User: This site offers the edge of a β-strand, flanked by helices and loops that mix nonpolar and charged groups. How can a minibinder satisfy both its backbone and its side chains?

The target is a DUF3800 domain-containing protein from Rhodococcus: MHAFIDESKRGEYALCAGTVATVDLTLLRRQMNALRPPGHTRIHMTGVGKKLAPKIVSEVARLEATSRLYVVGSKKMNEGQARDVALAAAIRDLAQMPVTNLVIESCDQDREDNRIIREQLGAAPFRYTHDPPTNPLLWIPDVHAWAWGRGGSMRAKIAHRSPL

The starting binder has 90 residues: MYSREELREALEFMLRVMGDAPDDGGIIFMVPPGPDGKPAFFHITRRSVREARRILELLERDPEEFERRARELLERARRAAERRLGRARR

Backbone model:
């Protein structure tokens, strides 16, 4: 199983981990590329219009991918601290699953992410890397996190893919 | 031990985050660090949110019962998160 992590900053800080069976990686990459709006290099839900967003959420909800959310409720933490805490929970949870590879969307905290993984897991049971936001499989957790943060009908469309 | 204000904040956070999530959905979330500086993890379901809403209704009229029930809810949620996250070491 492969895992893909993206963040959401639409209110409370969250990380979303999408998990995909290894046999489905090629198909899901193709399906996500097919959903990408023409002329865009990625799906980024904060930049998607009101008409298109529900369609993308509905299509992603049909895909064979599962998501998990790790939400930080503390107002005393800055974004970096909130990320460290959410990531610690996410990687501990993923370590209890048959995950062999983890991909995290690259950001200015790549080194800090690696420190947290080493601190929490020591020798992690999976390989882990940071990829650019052009990796289509990273768009899966982006859509899930956005739909959860949006609430209402958007959350309702995707929530069955979050078995937590 | 969480204060009454911290208990209220945690339960209100559950309501804000979970909203209309289905019963079989859950979220792990954080509250402010305790005295030891370590965050607490809670596994929250739609059922937990319905219970939290009822408990919050007690805050003004029966603060002691509010605290008792809120602590019990959070402790159940904490134990659920602990089982799920395991005891990762290093």

Advisor: Hydrogen bonds need alignment, nonpolar groups need a close fit, and buried charges need partners. All structures and binding effects here are computed, and none has been tested experimentally. Each variant is compared with the working design, initially your starting binder. Substituted residues are the binder's; the partners they touch are the target's.

User: Met30 pairs its backbone with Val71 and Gly73 and touches Val85. Arg84 forms a salt bridge with Asp93, and Leu85 contacts Ala89, Arg92 and Asp93. Is binding better with methionine 30 to glutamine, arginine 84 to leucine and leucine 85 to phenylalanine?

Advisor: No, it is predicted to be far worse. No reliable pose emerges, though losing the salt bridge may contribute.

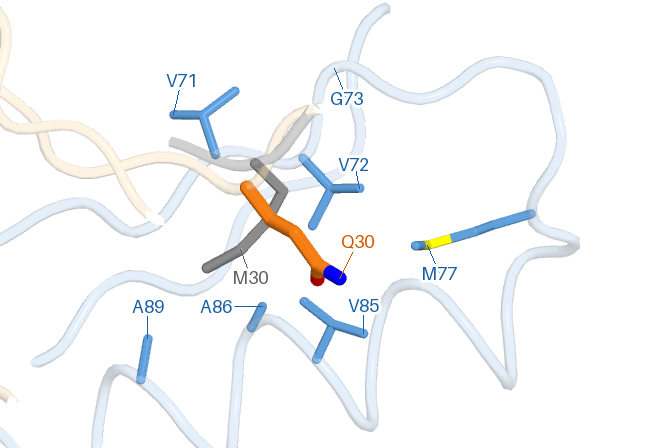
Methionine 30 to glutamine, overlaid on the earlier pose near Val71 and Val85, with old side chains gray, new ones orange and target residues blue. Only one of the repeated predictions is pictured each time, with dashes for its possible hydrogen bonds; the text follows the consensus of the predictions, so the two can differ.

User: Arg16 forms a salt bridge with Glu12; Ile28 touches Tyr70 and bonds to Val71's backbone. Are arginine 16 to histidine and isoleucine 28 to glutamine a gain, a loss or neutral?

Advisor: A large predicted loss. The binder's placement is uncertain, but a charge pair and a nonpolar contact are both plausibly weakened.

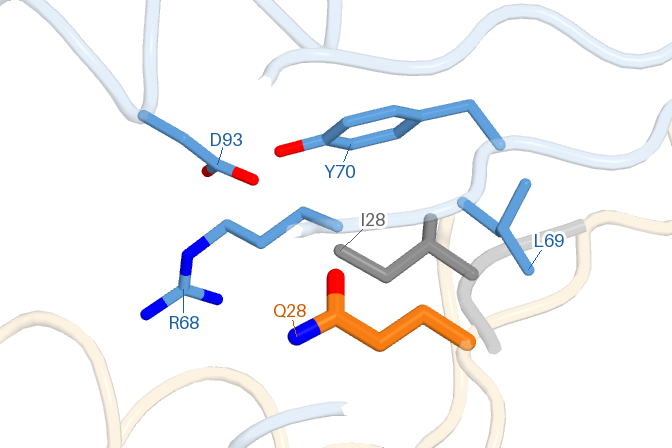
Isoleucine 28 to glutamine near Leu69 and Tyr70.

User: Ile27 rests on Leu69, and Phe41 on Val85 and Ala89. Do isoleucine 27 to proline, methionine 30 to glutamate and phenylalanine 41 to proline reduce binding?

Advisor: Yes, sharply in the prediction, leaving no dependable pose. Proline lacks a backbone NH and may disrupt both binder strands.

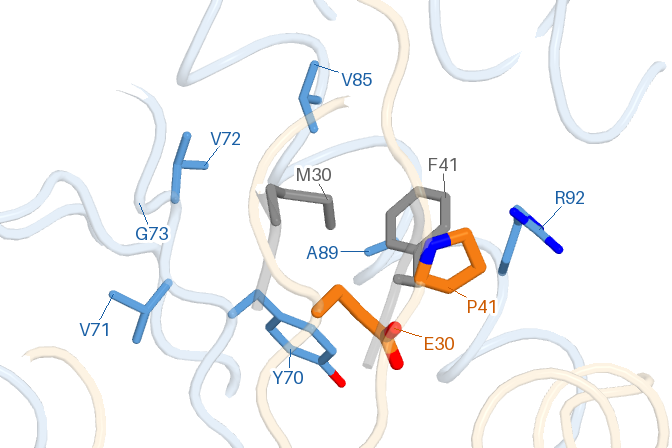
Methionine 30 to glutamate and phenylalanine 41 to proline, overlaid on the earlier pose near Val85 and Ala89.

User: Asp20 grazes Arg155. Are arginine 16 to aspartate, aspartate 20 to alanine and methionine 30 to leucine likely to strengthen binding?

Advisor: No, they are predicted to weaken it. The pose is unresolved, though Asp16 could repel Glu12.

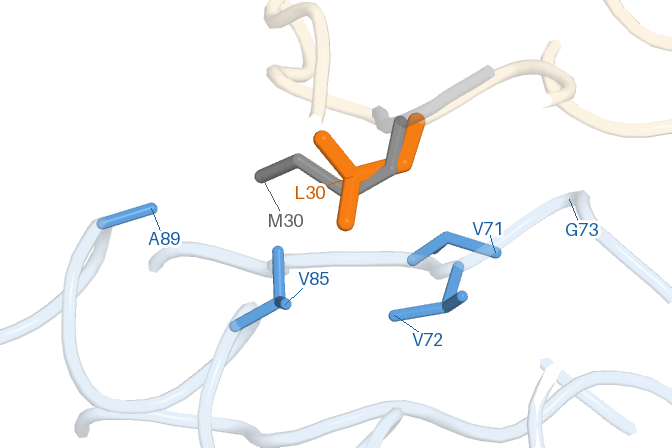
Methionine 30 to leucine near Val71 and Val85.

User: Asp24 skims Ser162 through Leu164. Would aspartate 24 to valine with arginine 84 to histidine be worth keeping?

Advisor: No, predicted binding declines steeply, with no trustworthy pose. Shorter, mostly neutral histidine probably cannot maintain the Asp93 salt bridge.

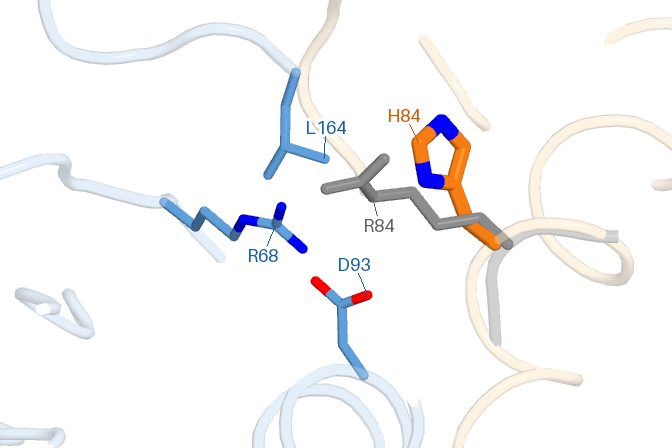
Arginine 84 to histidine, overlaid on the earlier pose near Arg68 and Asp93.

User: Gly25 brushes Ser162 and Leu164, and Arg90 brushes Glu119 and Gln120. Is binding better with glycine 25 to glutamine, arginine 84 to lysine and arginine 90 to glutamine?

Advisor: No, it is modelled as worse. Gln25 reaches Trp148, but Lys84 only grazes Asp93, Gln90 has no steady partner, and Ile27 leaves Leu69. Preserving the charge apparently does not preserve the salt bridge.

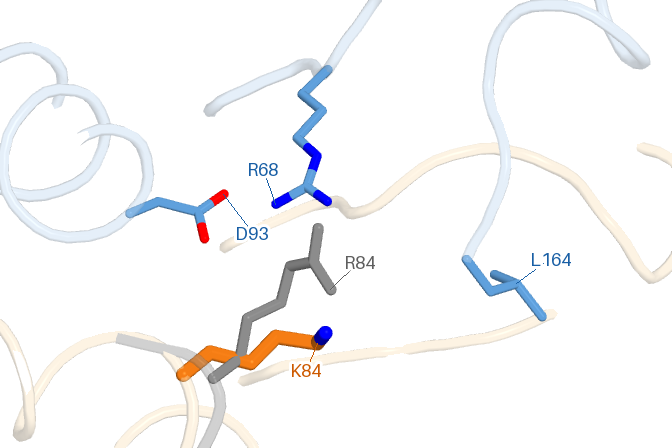
Arginine 84 to lysine near Arg68 and Asp93.

User: Val17 touches Val71 and hydrogen-bonds through its backbone to Arg155. How would you label arginine 16 to asparagine, valine 17 to methionine and phenylalanine 41 to methionine?

Advisor: A large computed loss, without a credible pose. Asparagine cannot form the Glu12 salt bridge, which may be part of it.

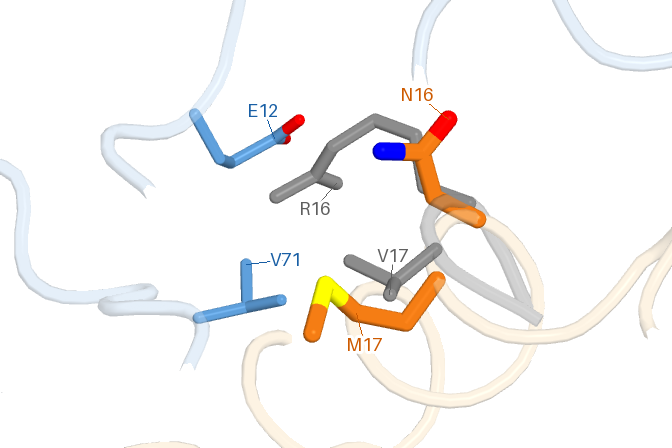
Valine 17 to methionine and arginine 16 to asparagine, overlaid on the earlier pose near Glu12 and Val71.

User: Met18 makes a backbone hydrogen bond to Arg155. Do methionine 18 to tyrosine, aspartate 24 to glutamate and isoleucine 27 to valine reduce binding?

Advisor: Yes, predicted binding falls. The pose is too uncertain for contacts to explain why.

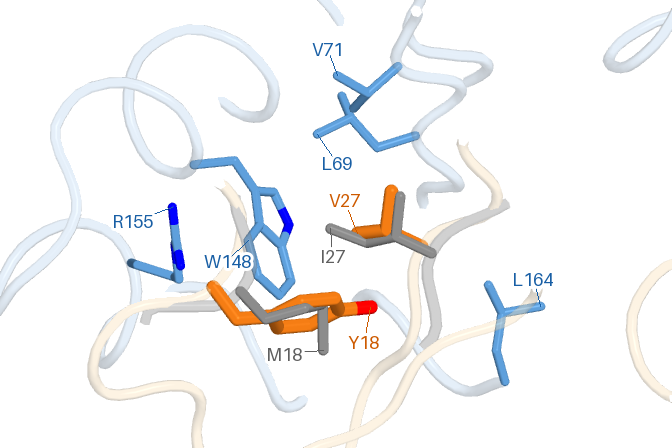
Isoleucine 27 to valine and methionine 18 to tyrosine near Leu69 and Arg155.

User: Pro39 lightly touches Val85. Are methionine 30 to tyrosine, proline 39 to valine and leucine 85 to glutamine likely to strengthen binding?

Advisor: No, they are expected to weaken it greatly. No clear pose forms, but Gln85 may sacrifice nonpolar contact with Ala89.

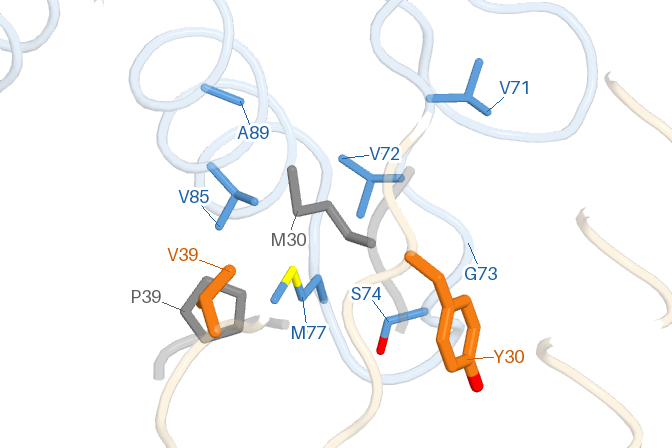
Methionine 30 to tyrosine and proline 39 to valine near Met77 and Val85.

User: His43 grazes Leu164. Would isoleucine 28 to proline, methionine 30 to aspartate and histidine 43 to phenylalanine be worth adopting?

Advisor: No, modelled binding drops heavily and the pose is undefined. Proline probably disturbs the backbone pairing with Val71.

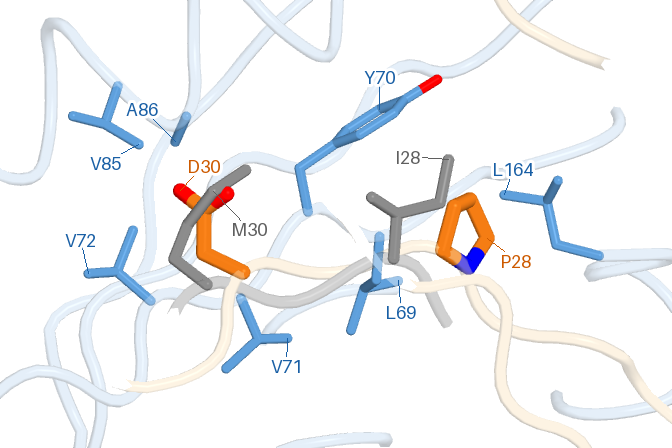
Methionine 30 to aspartate and isoleucine 28 to proline, overlaid on the earlier pose near Tyr70 and Val71.

User: Gly26 skims Ser162 and Leu164, Val31 has no steady partner, and Pro32 brushes Ser74. Is binding better with glycine 26 to proline, valine 31 to isoleucine and proline 32 to leucine?

Advisor: Yes, it is predicted to be far better, and this becomes the working design. Pro26 meets Ser67 and Leu69, and Leu32 meets Gly73. Ile31 nestles among Tyr70, Val72, Val85 and Ala86, making the backbone bonds to Val71 and Gly73 seen earlier for Met30. Ile27 now pairs with Leu69. The binder's strand seems to slip into a better-fitting register, though no single substitution can take the credit.

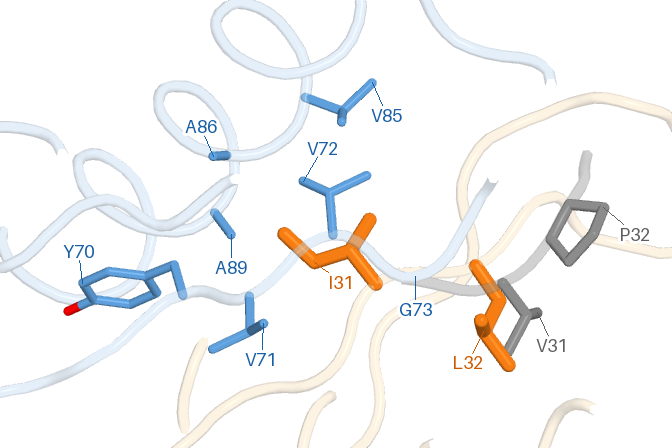
Valine 31 to isoleucine and proline 32 to leucine near Tyr70, Gly73 and Val85, with the old binder overlaid on the new pose.

User: Ile31 occupies that patch, and Asp24 now skims His160 through Ser162. Are aspartate 24 to serine and isoleucine 31 to asparagine a gain, a loss or neutral?

Advisor: A large predicted loss. Ser24 reaches Trp148, but Asn31 loses the packing and backbone bonds, merely brushing Gly73 and Ser74. A polar amide probably suits this nonpolar patch poorly.

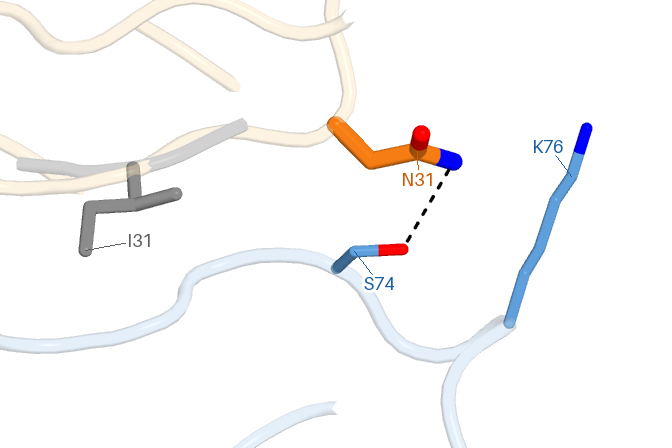
Isoleucine 31 to asparagine near Ser74 and Lys76, with the old binder overlaid on the new pose.

User: Gly25 grazes Ser162, while Pro26 sits against Ser67 and Leu69. Do glycine 25 to aspartate and proline 26 to leucine reduce binding?

Advisor: Yes, greatly in the model. Asp25 touches Arg161 and Leu26 keeps both partners, but the pose shifts. The loop's shape may depend on glycine's flexibility and proline's rigidity.

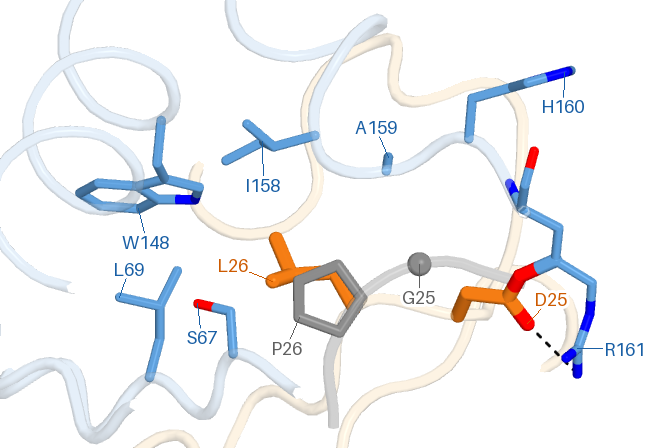
Proline 26 to leucine and glycine 25 to aspartate near Leu69 and Arg161.

User: Val17 now contacts Val71 and Trp148, and Gly86's backbone bonds to Arg92. Are valine 17 to aspartate and glycine 86 to glutamine likely to strengthen binding?

Advisor: No, they are predicted to weaken it severely. Asp17 abandons those nonpolar partners and sits near Glu12, probably repelling it. Gln86 also loses the Arg92 bond.

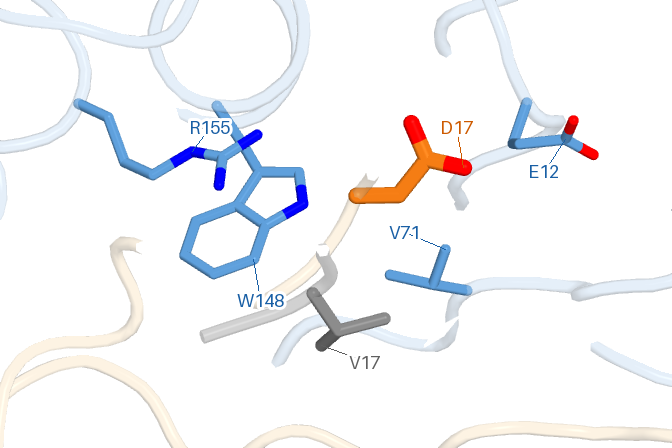
Valine 17 to aspartate near Glu12, Val71 and Trp148.

User: Ala21 brushes Arg155, and Ile27 pairs with Leu69's backbone. Would alanine 21 to valine with isoleucine 27 to glutamine be worth keeping?

Advisor: Yes, predicted binding improves greatly, making this the working design. Val21 settles against Arg155, and Gln27 keeps the backbone bond while adding contact with Arg68. The binder's Gly19 and Asp20 also engage Arg155, and its Pro22 meets Ala156. Valine may seat the loop while glutamine suits a charged neighbor, but their contributions cannot be separated.

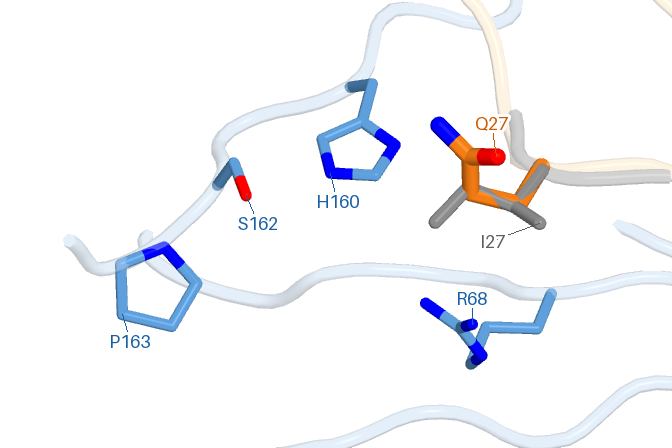
Isoleucine 27 to glutamine near Arg68 and His160.

User: Gly19 bonds to Arg155 through its backbone, and Val21 lies against that arginine. Is binding better with glycine 19 to tyrosine and valine 21 to phenylalanine?

Advisor: No, it is computed to be far worse. Tyr19 keeps the bond, and Phe21 adds Leu69, Trp148, Ile158 and Ala159. Yet Asp20 leaves Arg155, and Pro22 leaves Ala156 and Ile158, suggesting that the bulk displaces the loop.

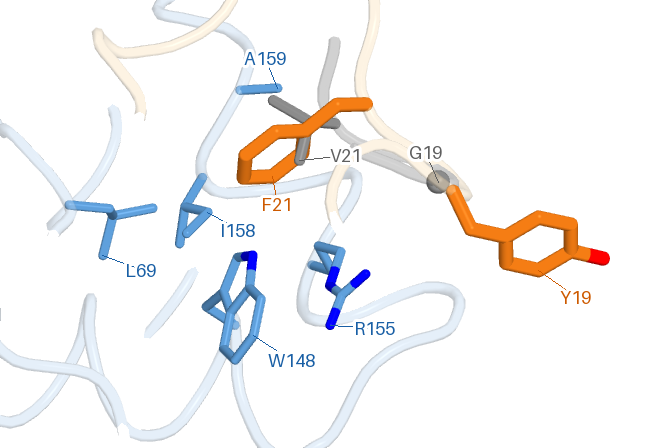
Valine 21 to phenylalanine and glycine 19 to tyrosine near Trp148 and Arg155.

User: Ile31 and Leu85 retain their packing, while Arg90 has no steady partner. How would you label isoleucine 31 to serine, leucine 85 to alanine and arginine 90 to glutamine?

Advisor: A large modelled loss. Ser31 keeps the backbone bonds but packs only against Val72, Ala85 just grazes Asp93 and Gln96, and Gln90 finds no partner. The smaller side chains probably leave both patches underfilled.

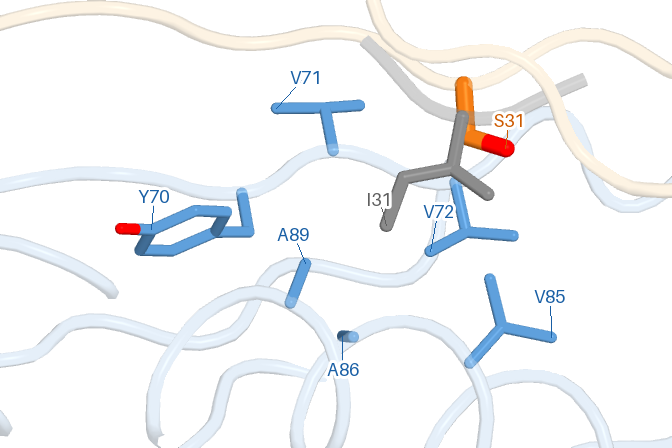
Isoleucine 31 to serine near Tyr70, Val72 and Val85.

User: Asp20 lies against Arg155, and Pro39 against Val85. Do aspartate 20 to tryptophan and proline 39 to phenylalanine reduce binding?

Advisor: Yes, predicted binding falls steeply. Both keep their partners and Phe39 adds Met77, but Gly19 loses its Arg155 bond and Pro22 leaves Ala156 and Ile158. Bulk may again unseat the loop.

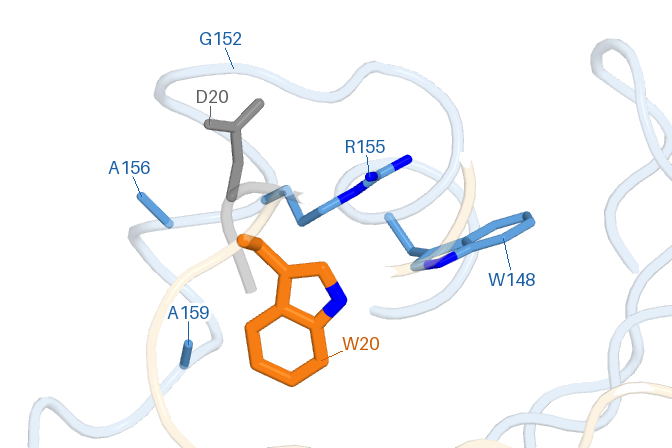
Aspartate 20 to tryptophan near Arg155 and Ala156.

User: Which design is best overall, and what does this target want?

Advisor: The best carries Val21, Pro26, Gln27, Ile31 and Leu32. It is predicted to bind far better than the start, with a confidently modelled interface.

Its sequence is: MYSREELREALEFMLRVMGDVPDDGPQIFMILPGPDGKPAFFHITRRSVREARRILELLERDPEEFERRARELLERARRAAERRLGRARR

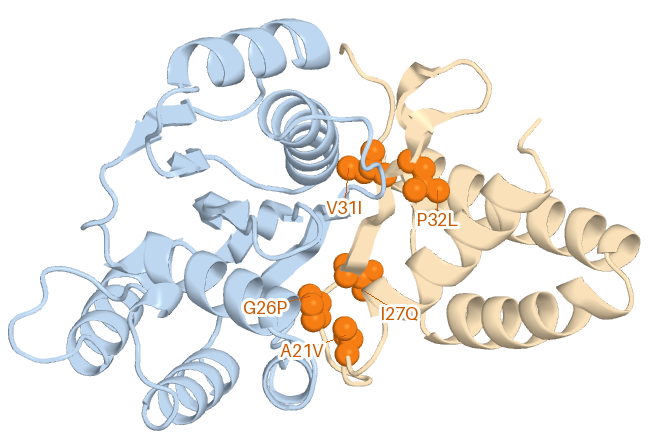
The final complex, with the target pale blue, the binder pale orange and side chains that differ from the start as orange spheres.

The predictions favor a binder strand whose positions 27, 29 and 31 pair with the target's Leu69, Val71 and Gly73. They favor a branched nonpolar side chain at 31, glutamine at 27 beside Arg68, and glycine and proline at 25 and 26. Around the target's Trp148 and Arg155, they favor valines at 17 and 21 within a compact helix end and loop. The binder's Arg16 supplies a salt bridge to Glu12, while its Leu85 covers Ala89 and Arg92.

They disfavor small or polar residues at 31, negative charge near Glu12, prolines at the paired strand positions, and aromatic bulk at 19 through 21, even when it adds contacts. Because every variant combines substitutions, each of these preferences is an inference.